# Questions about an antibody Fv for a spirochaete Rrf2 regulator

The target, an Rrf2 family transcriptional regulator from Spirochaetota: MKMKLSTRTRYGLRMLIALAKKFNQGPYQISEISRLEEISEKYLGQISIILRNNGIIESTRGSQGGFYLTKDPALLNLKDIVEILEGDISLVSCSDINGECNRTSQCVTKDIWEEVNNAIKSTLSKYTLQDIVDLSNTKDGEMFYI

The starting Fv: VH: QVQLQQPGTDLVKPGASVKLSCKASGYTITERAMHWVKQRPGQGLEWIGNIIPRLDETNQNEKFKNKATLTVDKSSSTAYMHLSSLTSEDSAVYYCAITPGNRIYWGQGTTLTVSS VL: DIVMTQSQKFMSTSVGDRVSVTCKASQNIYSDLAWYQQKPGQSPKALIYSASTRASGVPDRFTGSGSGTDFTLTISDVQSEDLTEYFCEQTLDDPRTFGGGTKLEIK

Co-folded model of the target and the binder:
């Protein structure tokens, strides 16, 4: 099992960070986000559908159009963002456990993975999008690959 | 109504240290980074660094790495900057501010005078 | 570090004139540029963010323009209260850096 965020989640976070840096400064054009983040406009467009459907961003039309966050980034929890982009944060699905083991009384391995999953969710829930923006501006921010 | 309250003046002797305060009101201090900026007479503005209060993480200009220590007291909604080993070069106005992208609000500044 | 240069430290103008304050970045900062006004004894006041977006409550006579490395703050119909100091700031990267300032003076 690889513990790796999808490209959609990584690039979606980078899009959200870019939008957060411009919060309350008007819409941010997709072409400018694409140029800054080096992510194709097509892929940003796909990510935007997911984020709009979940009420994280909205769009405006016209020559001054673009995307903007619907909430202050200080109110957007990282756990919620990752769950929207990645889906269920689970190391092991229940069907994998049930399909490989007919001994349901053997709860030790399941309990261990549940503890790890809870630790992941707990850690992510400590951060807001604003916190990630503030961290991403650090001179020594190489510990943050998005 | 966001406000960042700073004492107006402080007078200290060379070699001493001082702790400058910045009290935040009108927002929750953990929402965003608090920045500190130095302004000497006739010289421009210098960014000292910031602190991310939720994480207690700091990011400082290398120039001030051994001069300034940034902290926050969440219970009093107050950010602090500790300046050590003071010299006349440290005489300046020191501002706290919260950052662009989330509306910029400046404190009134504390005028620090280092004089024997 | 991104160096911000305001090449003129002092500019003379008259009430009613149009004046332009310039700011140059050492590298591409896109539109991540703010303008501040600072009156003597006061903290800086934001005028423009994102190179061209006027901050709330700032008069229409203040306009910002430019992108990339070259930026301009234009004050049309200069008023006596505008005869003070102006700074630019790049907001792209830490350490945040400021221009050296331009003081507008009466001609």
């Amino acid at each position: 099992m690889k513990m790796k965020l999808s490209t959609r989640t990584r690039y979606g976070l980078r899009m959200l960070i870019a939008l957060a840096k411009k919060f309350n400064q008007g819409p941010y054009q997709i072409s400018e986000i694409s140029r800054l983040e080096e992510i194709s406009e097509k892929y940003l467009g796909q990510i935007s559908i997911i984020l709009r459907n979940n009420g994280i961003i909205e769009s405006t039309r016209g020559s001054q159009g673009g995307f903007y966050l619907t909430k202050d980034p200080a109110l957007l929890n990282l756990k919620d963002i990752v769950e929207i982009l990645e889906g269920d944060i689970s190391l092991v699905s229940c069907s994998d456990i049930n399909g490989e083991c007919n001994r349901t009384s053997q709860c030790v391995t399941k309990d261990i993975w549940e503890e790890v999953n809870n630790a992941i969710k707990s850690t992510l829930s400590k951060y807001t999008l604003q916190d990630i923006v503030d961290l991403s501006n650090t001179k020594d921010g190489e510990m943050f690959y998005i | 109504q966001v406000q960042l309250q700073q004492p107006g003046t402080d007078l200290v002797k060379p070699g001493a240290s001082v702790k400058l305060s910045c009290k935040a009101s009108g927002y929750t201090i953990t929402e965003r980074a608090m920045h500190w900026v130095k302004q000497r007479p006739g010289q421009g503005l210098e960014w000292i660094g910031n602190i991310i209060p939720r994480l207690d993480e700091t990011n400082q200009n290398e120039k001030f790495k051994n001069k300034a220590t940034l902290t926050v007291d969440k219970s009093s909604s107050t950010a602090y900057m500790h300046l050590s080993s003071l010299t006349s070069e440290d005489s300046a106005v020191y501002y706290c501010a919260i950052t662009p992208g989330n509306r910029i609000y400046w404190g009134q500044g504390t005028t620090l005078t280092v004089s024997s | 570090d991104i160096v911000m240069t305001q090449s003129q430290k002092f500019m003379s103008t008259s009430v009613g004139d149009r004046v332009s304050v310039t700011c140059k970045a050492s590298q591409n900062i896109y539109s991540d540029l703010a303008w501040y006004q600072q009156k003597p004894g006061q903290s800086p006041k934001a005028l423009i963010y994102s190179a061209s977006t006027r901050a709330s409550g700032v008069p229409d006579r203040f306009t910002g323009s430019g992108s990339g490395t070259d930026f301009t703050l234009t004050i049309s119909d200069v008023q006596s209260e505008d005869l003070t100091e102006y700074f630019c700031e790049q907001t792209l990267d830490d350490p945040r850096t400021f221009g050296g300032g331009t003081k507008l003076e009466i001609k």

The site centres on a target helix carrying Asp131, Asp134 and Leu135. VH Arg54 forms a salt bridge with Asp131, VH Ala33 hydrogen-bonds to Asp134 through its backbone, and VH Ile52 and Leu55 lie against Leu135. To the sides, VH Arg32 pairs with target Asp72, and VL Asp32 with target Lys22.

Every structure and binding change here is computed rather than measured. Binder residues are marked VH or VL and numbered sequentially along each chain. Each candidate is made from, and compared with, the best design so far.

## 1. After VH Ala33 to Ser, VH Arg54 to Pro and VL Tyr30 to Phe, how well does this binder bind?

Probably far less well, by the prediction, so the starting design stays. The candidate has no reliable placement on the target. Proline cannot replace the salt bridge from VH Arg54 to target Asp131, and it restricts the loop's backbone. That is a plausible cause, but the residues touching target Asp134 and Leu36 change too.

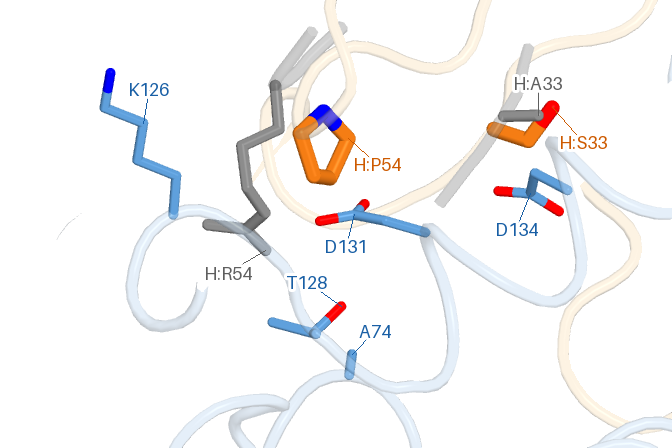
VH Arg54 to Pro and Ala33 to Ser are laid onto the earlier pose near target Asp131 and Asp134, with old side chains gray, new ones orange and target residues blue. Throughout, dashed lines are the polar contacts of just the one model drawn; a bond that most other predictions lack is treated as absent in the text.

## 2. What happens to binding if we go with VH Glu57 to Tyr?

It is predicted to improve, and the substitution is carried forward. The glutamate in CDR-H2 has no lasting contact, whereas tyrosine rests against target Leu135 and Asp140 and hydrogen-bonds to the latter. A ring with a polar tip seems well suited to a leucine beside an acid. VL Ser50 also gains a hydrogen bond to target Lys22, while VL contacts with target Lys139 disappear.

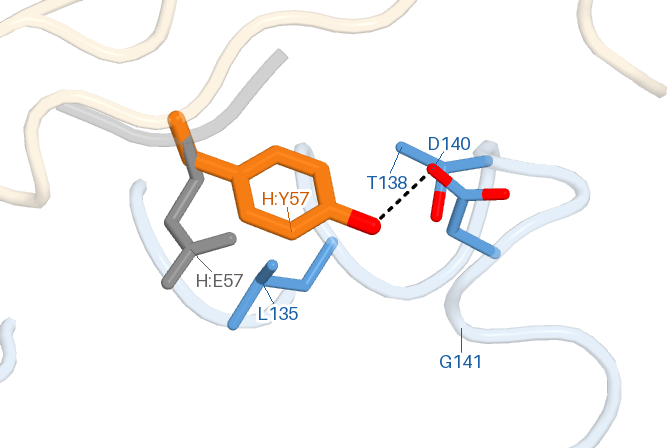
VH Glu57 to Tyr is shown with target Leu135, Thr138 and Asp140.

## 3. Would you expect VH Glu31 to Val, VH Arg103 to Lys and VL Leu92 to Asn to loosen the hold?

Yes, the modelled hold loosens greatly, and all are dropped. VH Val31 only grazes target Ala74, where glutamate sits snugly. VH Lys103 loses arginine's hydrogen bond to the backbone of target Asn24, and VL Asn92 gives up a faint touch on target Asn137. The VH Ala33 bond to target Asp134 also goes, so several losses may add up.

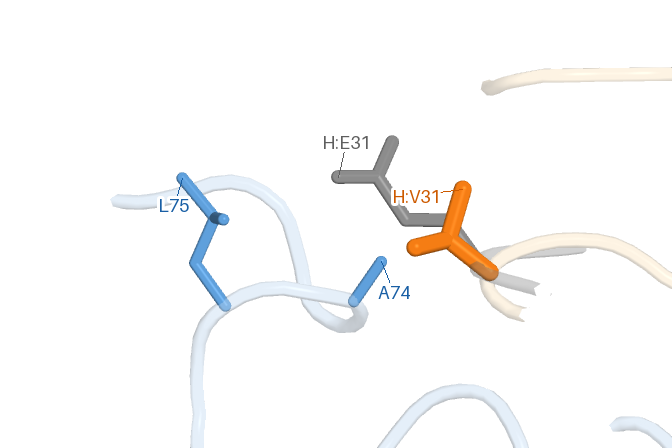
VH Glu31 to Val is shown with target Ala74 and Leu75.

## 4. Could VH Asn102 to Gly, VL Tyr49 to Asn and VL Asp93 to Gly give a tighter hold?

Yes, a tighter hold is predicted, and this becomes the best design so far. The contacts do not explain it. VH Gly102 gives up hydrogen bonds to target Lys21 and merely brushes target Phe23 and Gln25. VL Asn49 touches that glutamine less than tyrosine does, and VL position 93 still skims target Asn137. Smaller side chains may let the loops settle, but no single substitution can be credited.

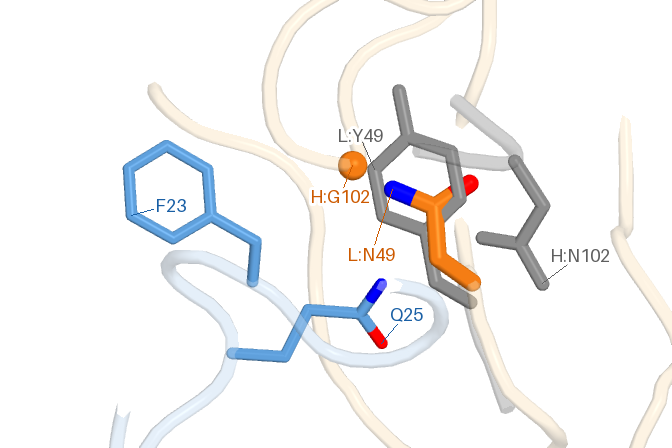
VH Asn102 to Gly and VL Tyr49 to Asn are shown near target Phe23 and Gln25, with the old binder laid onto the new pose.

## 5. What does VL Asp94 to Glu do to the interaction?

Nothing notable in the model, so aspartate stays. Both acids in CDR-L3 make a backbone-to-backbone hydrogen bond with target Asn137. The longer glutamate also reaches target Thr138, but VL Tyr30 comes away from target Leu36, and the changes may cancel.

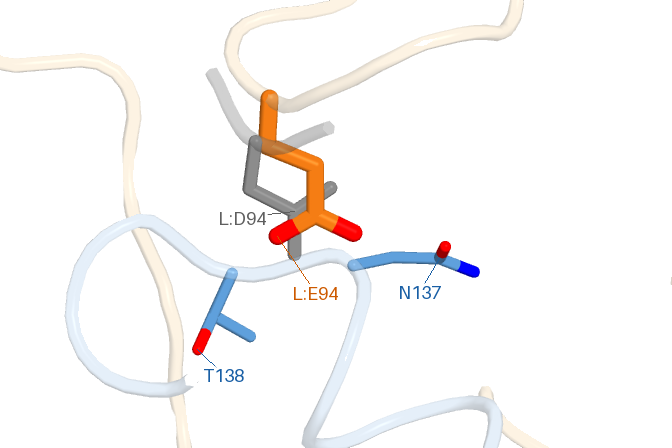
VL Asp94 to Glu is shown with target Asn137 and Thr138.

## 6. After VH Ala33 to Asn, how well does this binder bind?

The prediction is far weaker binding, so alanine is kept. This CDR-H1 residue sits directly against target Asp134, with its backbone hydrogen-bonded to the acid. With asparagine, no dependable pose emerges. Since nothing else changes, the likely explanation is too little room for a larger, polar side chain.

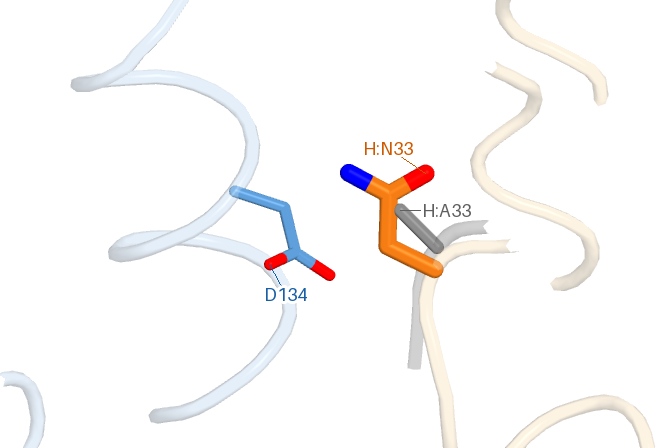
VH Ala33 to Asn is shown with target Asp134.

## 7. What happens to binding with VH Ile52 to Leu and VL Leu92 to Tyr?

Computed binding gets weaker, and neither is kept. VH Leu52 lies against target Asp134 and Leu135 just as isoleucine does, and VL Tyr92 still only skims target Asn137. Some contacts even appear elsewhere, leaving the decline unexplained.

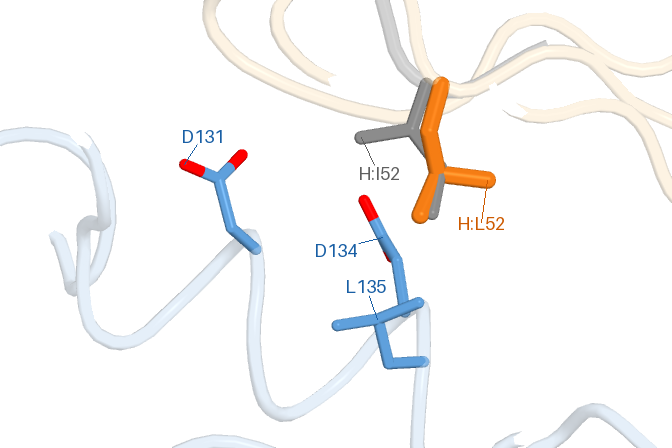
VH Ile52 to Leu is shown with target Asp131, Asp134 and Leu135.

## 8. Would you expect VL Ser50 to Ala to loosen the hold?

No, the predicted hold is about the same, and serine remains. Removing this CDR-L2 hydroxyl costs a hydrogen bond to target Gln25, while alanine nestles against target Lys22. Either the trade is even or the bond contributes little.

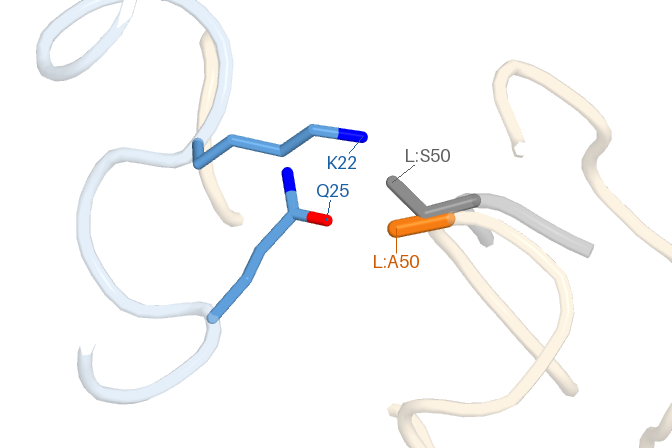
VL Ser50 to Ala is shown with target Lys22 and Gln25.

## 9. Could VH Ala33 to Arg and VL Gly93 to Asp give a tighter hold?

No, the expected hold is far looser, and both are discarded. The Fv has no trustworthy pose. Arginine might seem a natural partner for target Asp134, but it probably crowds the close backbone approach that alanine allows. VL Asp93 is less suspect, since earlier designs accommodate it beside target Asn137.

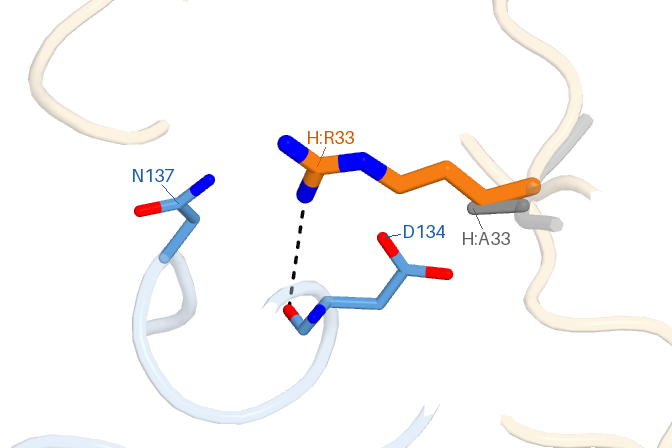
VH Ala33 to Arg is shown with target Asp134 and Asn137.

## 10. What do VH Leu55 to Tyr, VL Asn49 to Tyr and VL Asp94 to Glu do to the interaction?

They loosen it greatly in the model, and none is adopted. No convincing placement is found. VL Tyr49 occurs in earlier designs and VL Glu94 is neutral alone, so suspicion falls on VH Tyr55. Its ring may be too bulky for the spot leucine fills against target Tyr127 and Leu135.

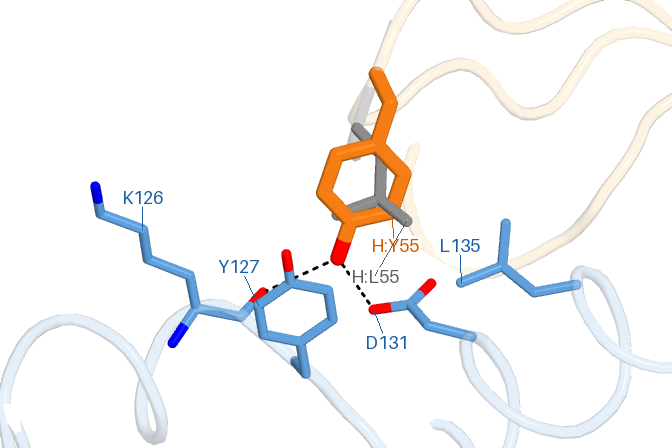
VH Leu55 to Tyr is shown with target Tyr127, Asp131 and Leu135.

## 11. After VH Glu31 to Met and VL Asp94 to Leu, how well does this binder bind?

Less well, according to the prediction, so both are set aside. VH Met31 keeps the contact with target Ala74 and removes a negative charge near target Asp72, which should help. VL Leu94, however, loses the backbone hydrogen bond to target Asn137 while still touching it and reaching Thr138. That loss may outweigh any relief.

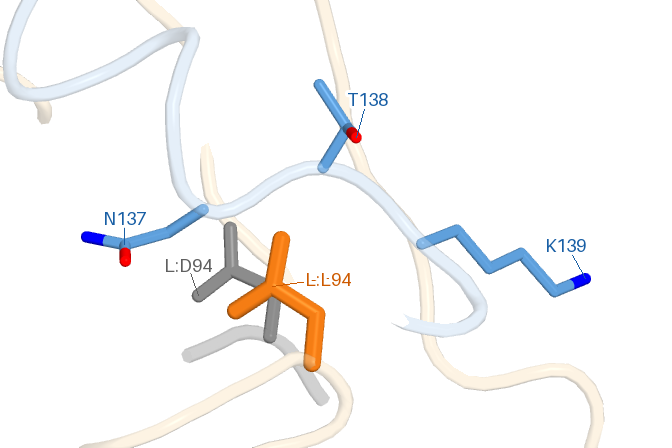
VL Asp94 to Leu is shown with target Asn137, Thr138 and Lys139.

## 12. What happens to binding if we go with VL Arg96 to Thr?

It is predicted to weaken, so arginine stays. Arginine has only a glancing contact with target Asn137, and threonine has no steady one. Yet the pose moves, VL Tyr30 leaves target Leu36, and VL Asp94 loses its backbone bond to target Asn137. The arginine may support CDR-L3 in a way that positions these other contacts.

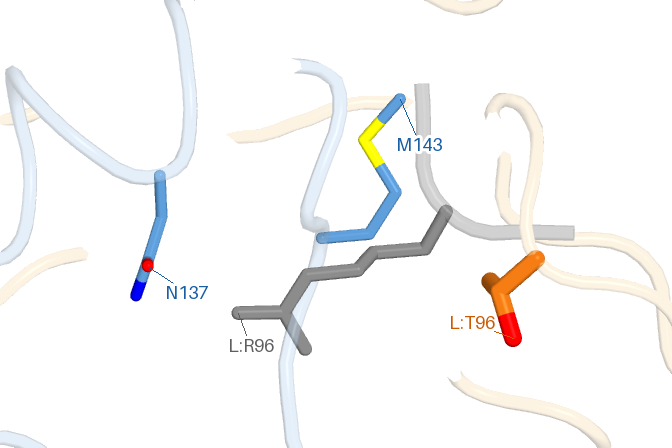
VL Arg96 to Thr is shown with target Asn137 and Met143.

## 13. Would you expect VH Ala33 to Ser and VH Tyr57 to His to loosen the hold?

Yes, the computed hold is much looser, and neither is retained. VH Ser33 keeps the backbone bond to target Asp134 but loses alanine's close fit. VH His57 preserves the contacts with target Leu135 and Asp140 but misses Thr138. These changes look small for so large a drop, though serine's involvement would fit the other results at VH position 33.

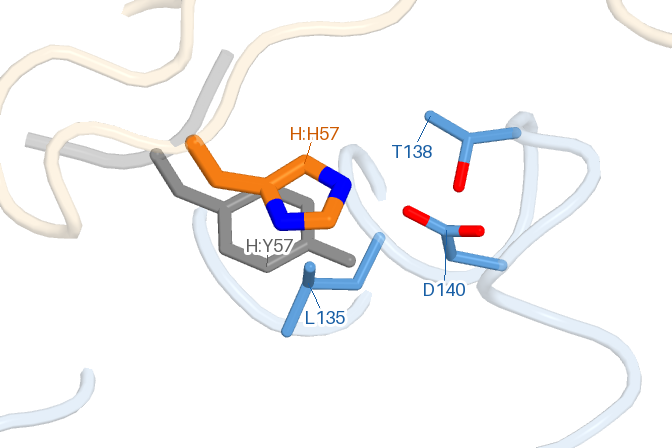
VH Tyr57 to His is shown with target Leu135, Thr138 and Asp140.

## 14. Could VH Glu31 to Asn and VH Ile52 to Leu give a tighter hold?

No, a looser hold is predicted, and the best design so far stands. VH Asn31 stays against target Ala74 without the like charge near target Asp72, and VH Leu52 keeps isoleucine's partners. The contacts offer no clear cause. Leucine also appears in candidate 7, suggesting that isoleucine's branching fits better, though that change is never tested alone.

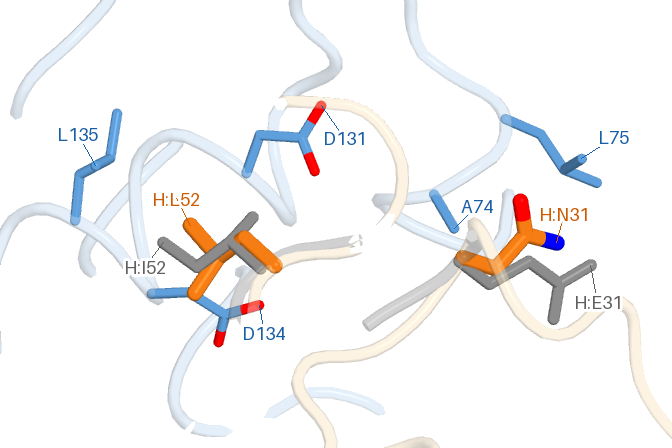
VH Ile52 to Leu and Glu31 to Asn are shown with target Ala74, Asp134 and Leu135.

## 15. What do VH Glu31 to Asp and VH Pro100 to Val do to the interaction?

They tighten it in the model, and both are carried forward. The shorter VH Asp31 still rests on target Ala74, but its charge no longer lies close to target Asp72. In CDR-H3, VH Val100 lightly touches target Asp72, where proline has no lasting contact. Reduced repulsion could help, but the methionine and asparagine candidates remove it too and fare worse, so valine may matter as much.

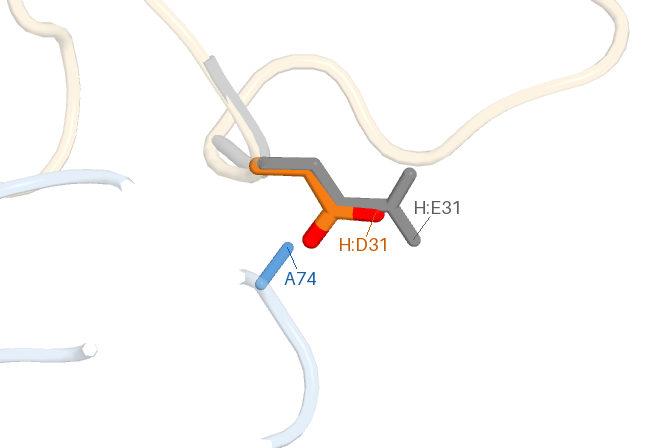
VH Glu31 to Asp is shown with target Ala74.

## Which design comes out best?

Candidate 15 does, with a confidently modelled interface and far better predicted binding than the start. It carries VH Asp31, Tyr57, Val100 and Gly102, with VL Asn49 and Gly93.

Its sequence: VH: QVQLQQPGTDLVKPGASVKLSCKASGYTITDRAMHWVKQRPGQGLEWIGNIIPRLDYTNQNEKFKNKATLTVDKSSSTAYMHLSSLTSEDSAVYYCAITVGGRIYWGQGTTLTVSS VL: DIVMTQSQKFMSTSVGDRVSVTCKASQNIYSDLAWYQQKPGQSPKALINSASTRASGVPDRFTGSGSGTDFTLTISDVQSEDLTEYFCEQTLGDPRTFGGGTKLEIK

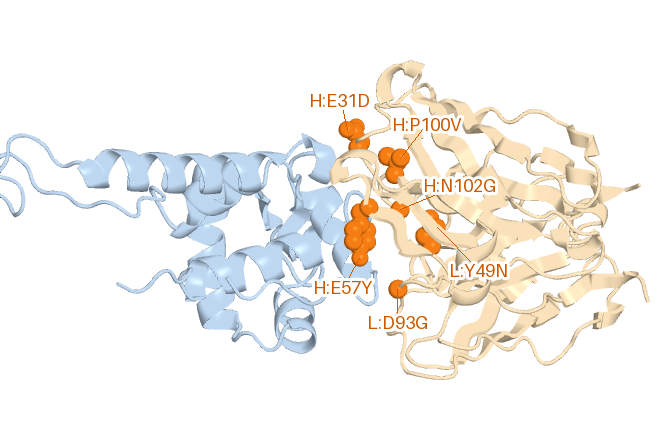
The final complex shows the target in pale blue and the binder in pale orange, with side chains that differ from the start as orange spheres.

## What does this target want from a binder?

The predictions favor a close fit along the target's Asp131 to Leu135 stretch: a tiny alanine at VH 33, aliphatic isoleucine and leucine at VH 52 and 55, and a positive arginine at VH 54. Tyrosine at VH 57, covering target Leu135 and bonding to Asp140, gives the only gain traced to a single substitution.

Around this core, the favored design keeps salt bridges from VH Arg32 to target Asp72 and VL Asp32 to target Lys22, though neither is tested. Either acid serves at VL 94, apparently supported by VL Arg96, and serine or alanine serves at VL 50. The other retained substitutions are supported only in their groups.

Above all, the predictions argue against enlarging VH Ala33 or shortening VL Arg96 to threonine. On less direct evidence, they also discourage proline at VH 54, tyrosine at VH 55, leucine at VH 52, and changes that break the backbone bonds to target Asp134 and Asn137.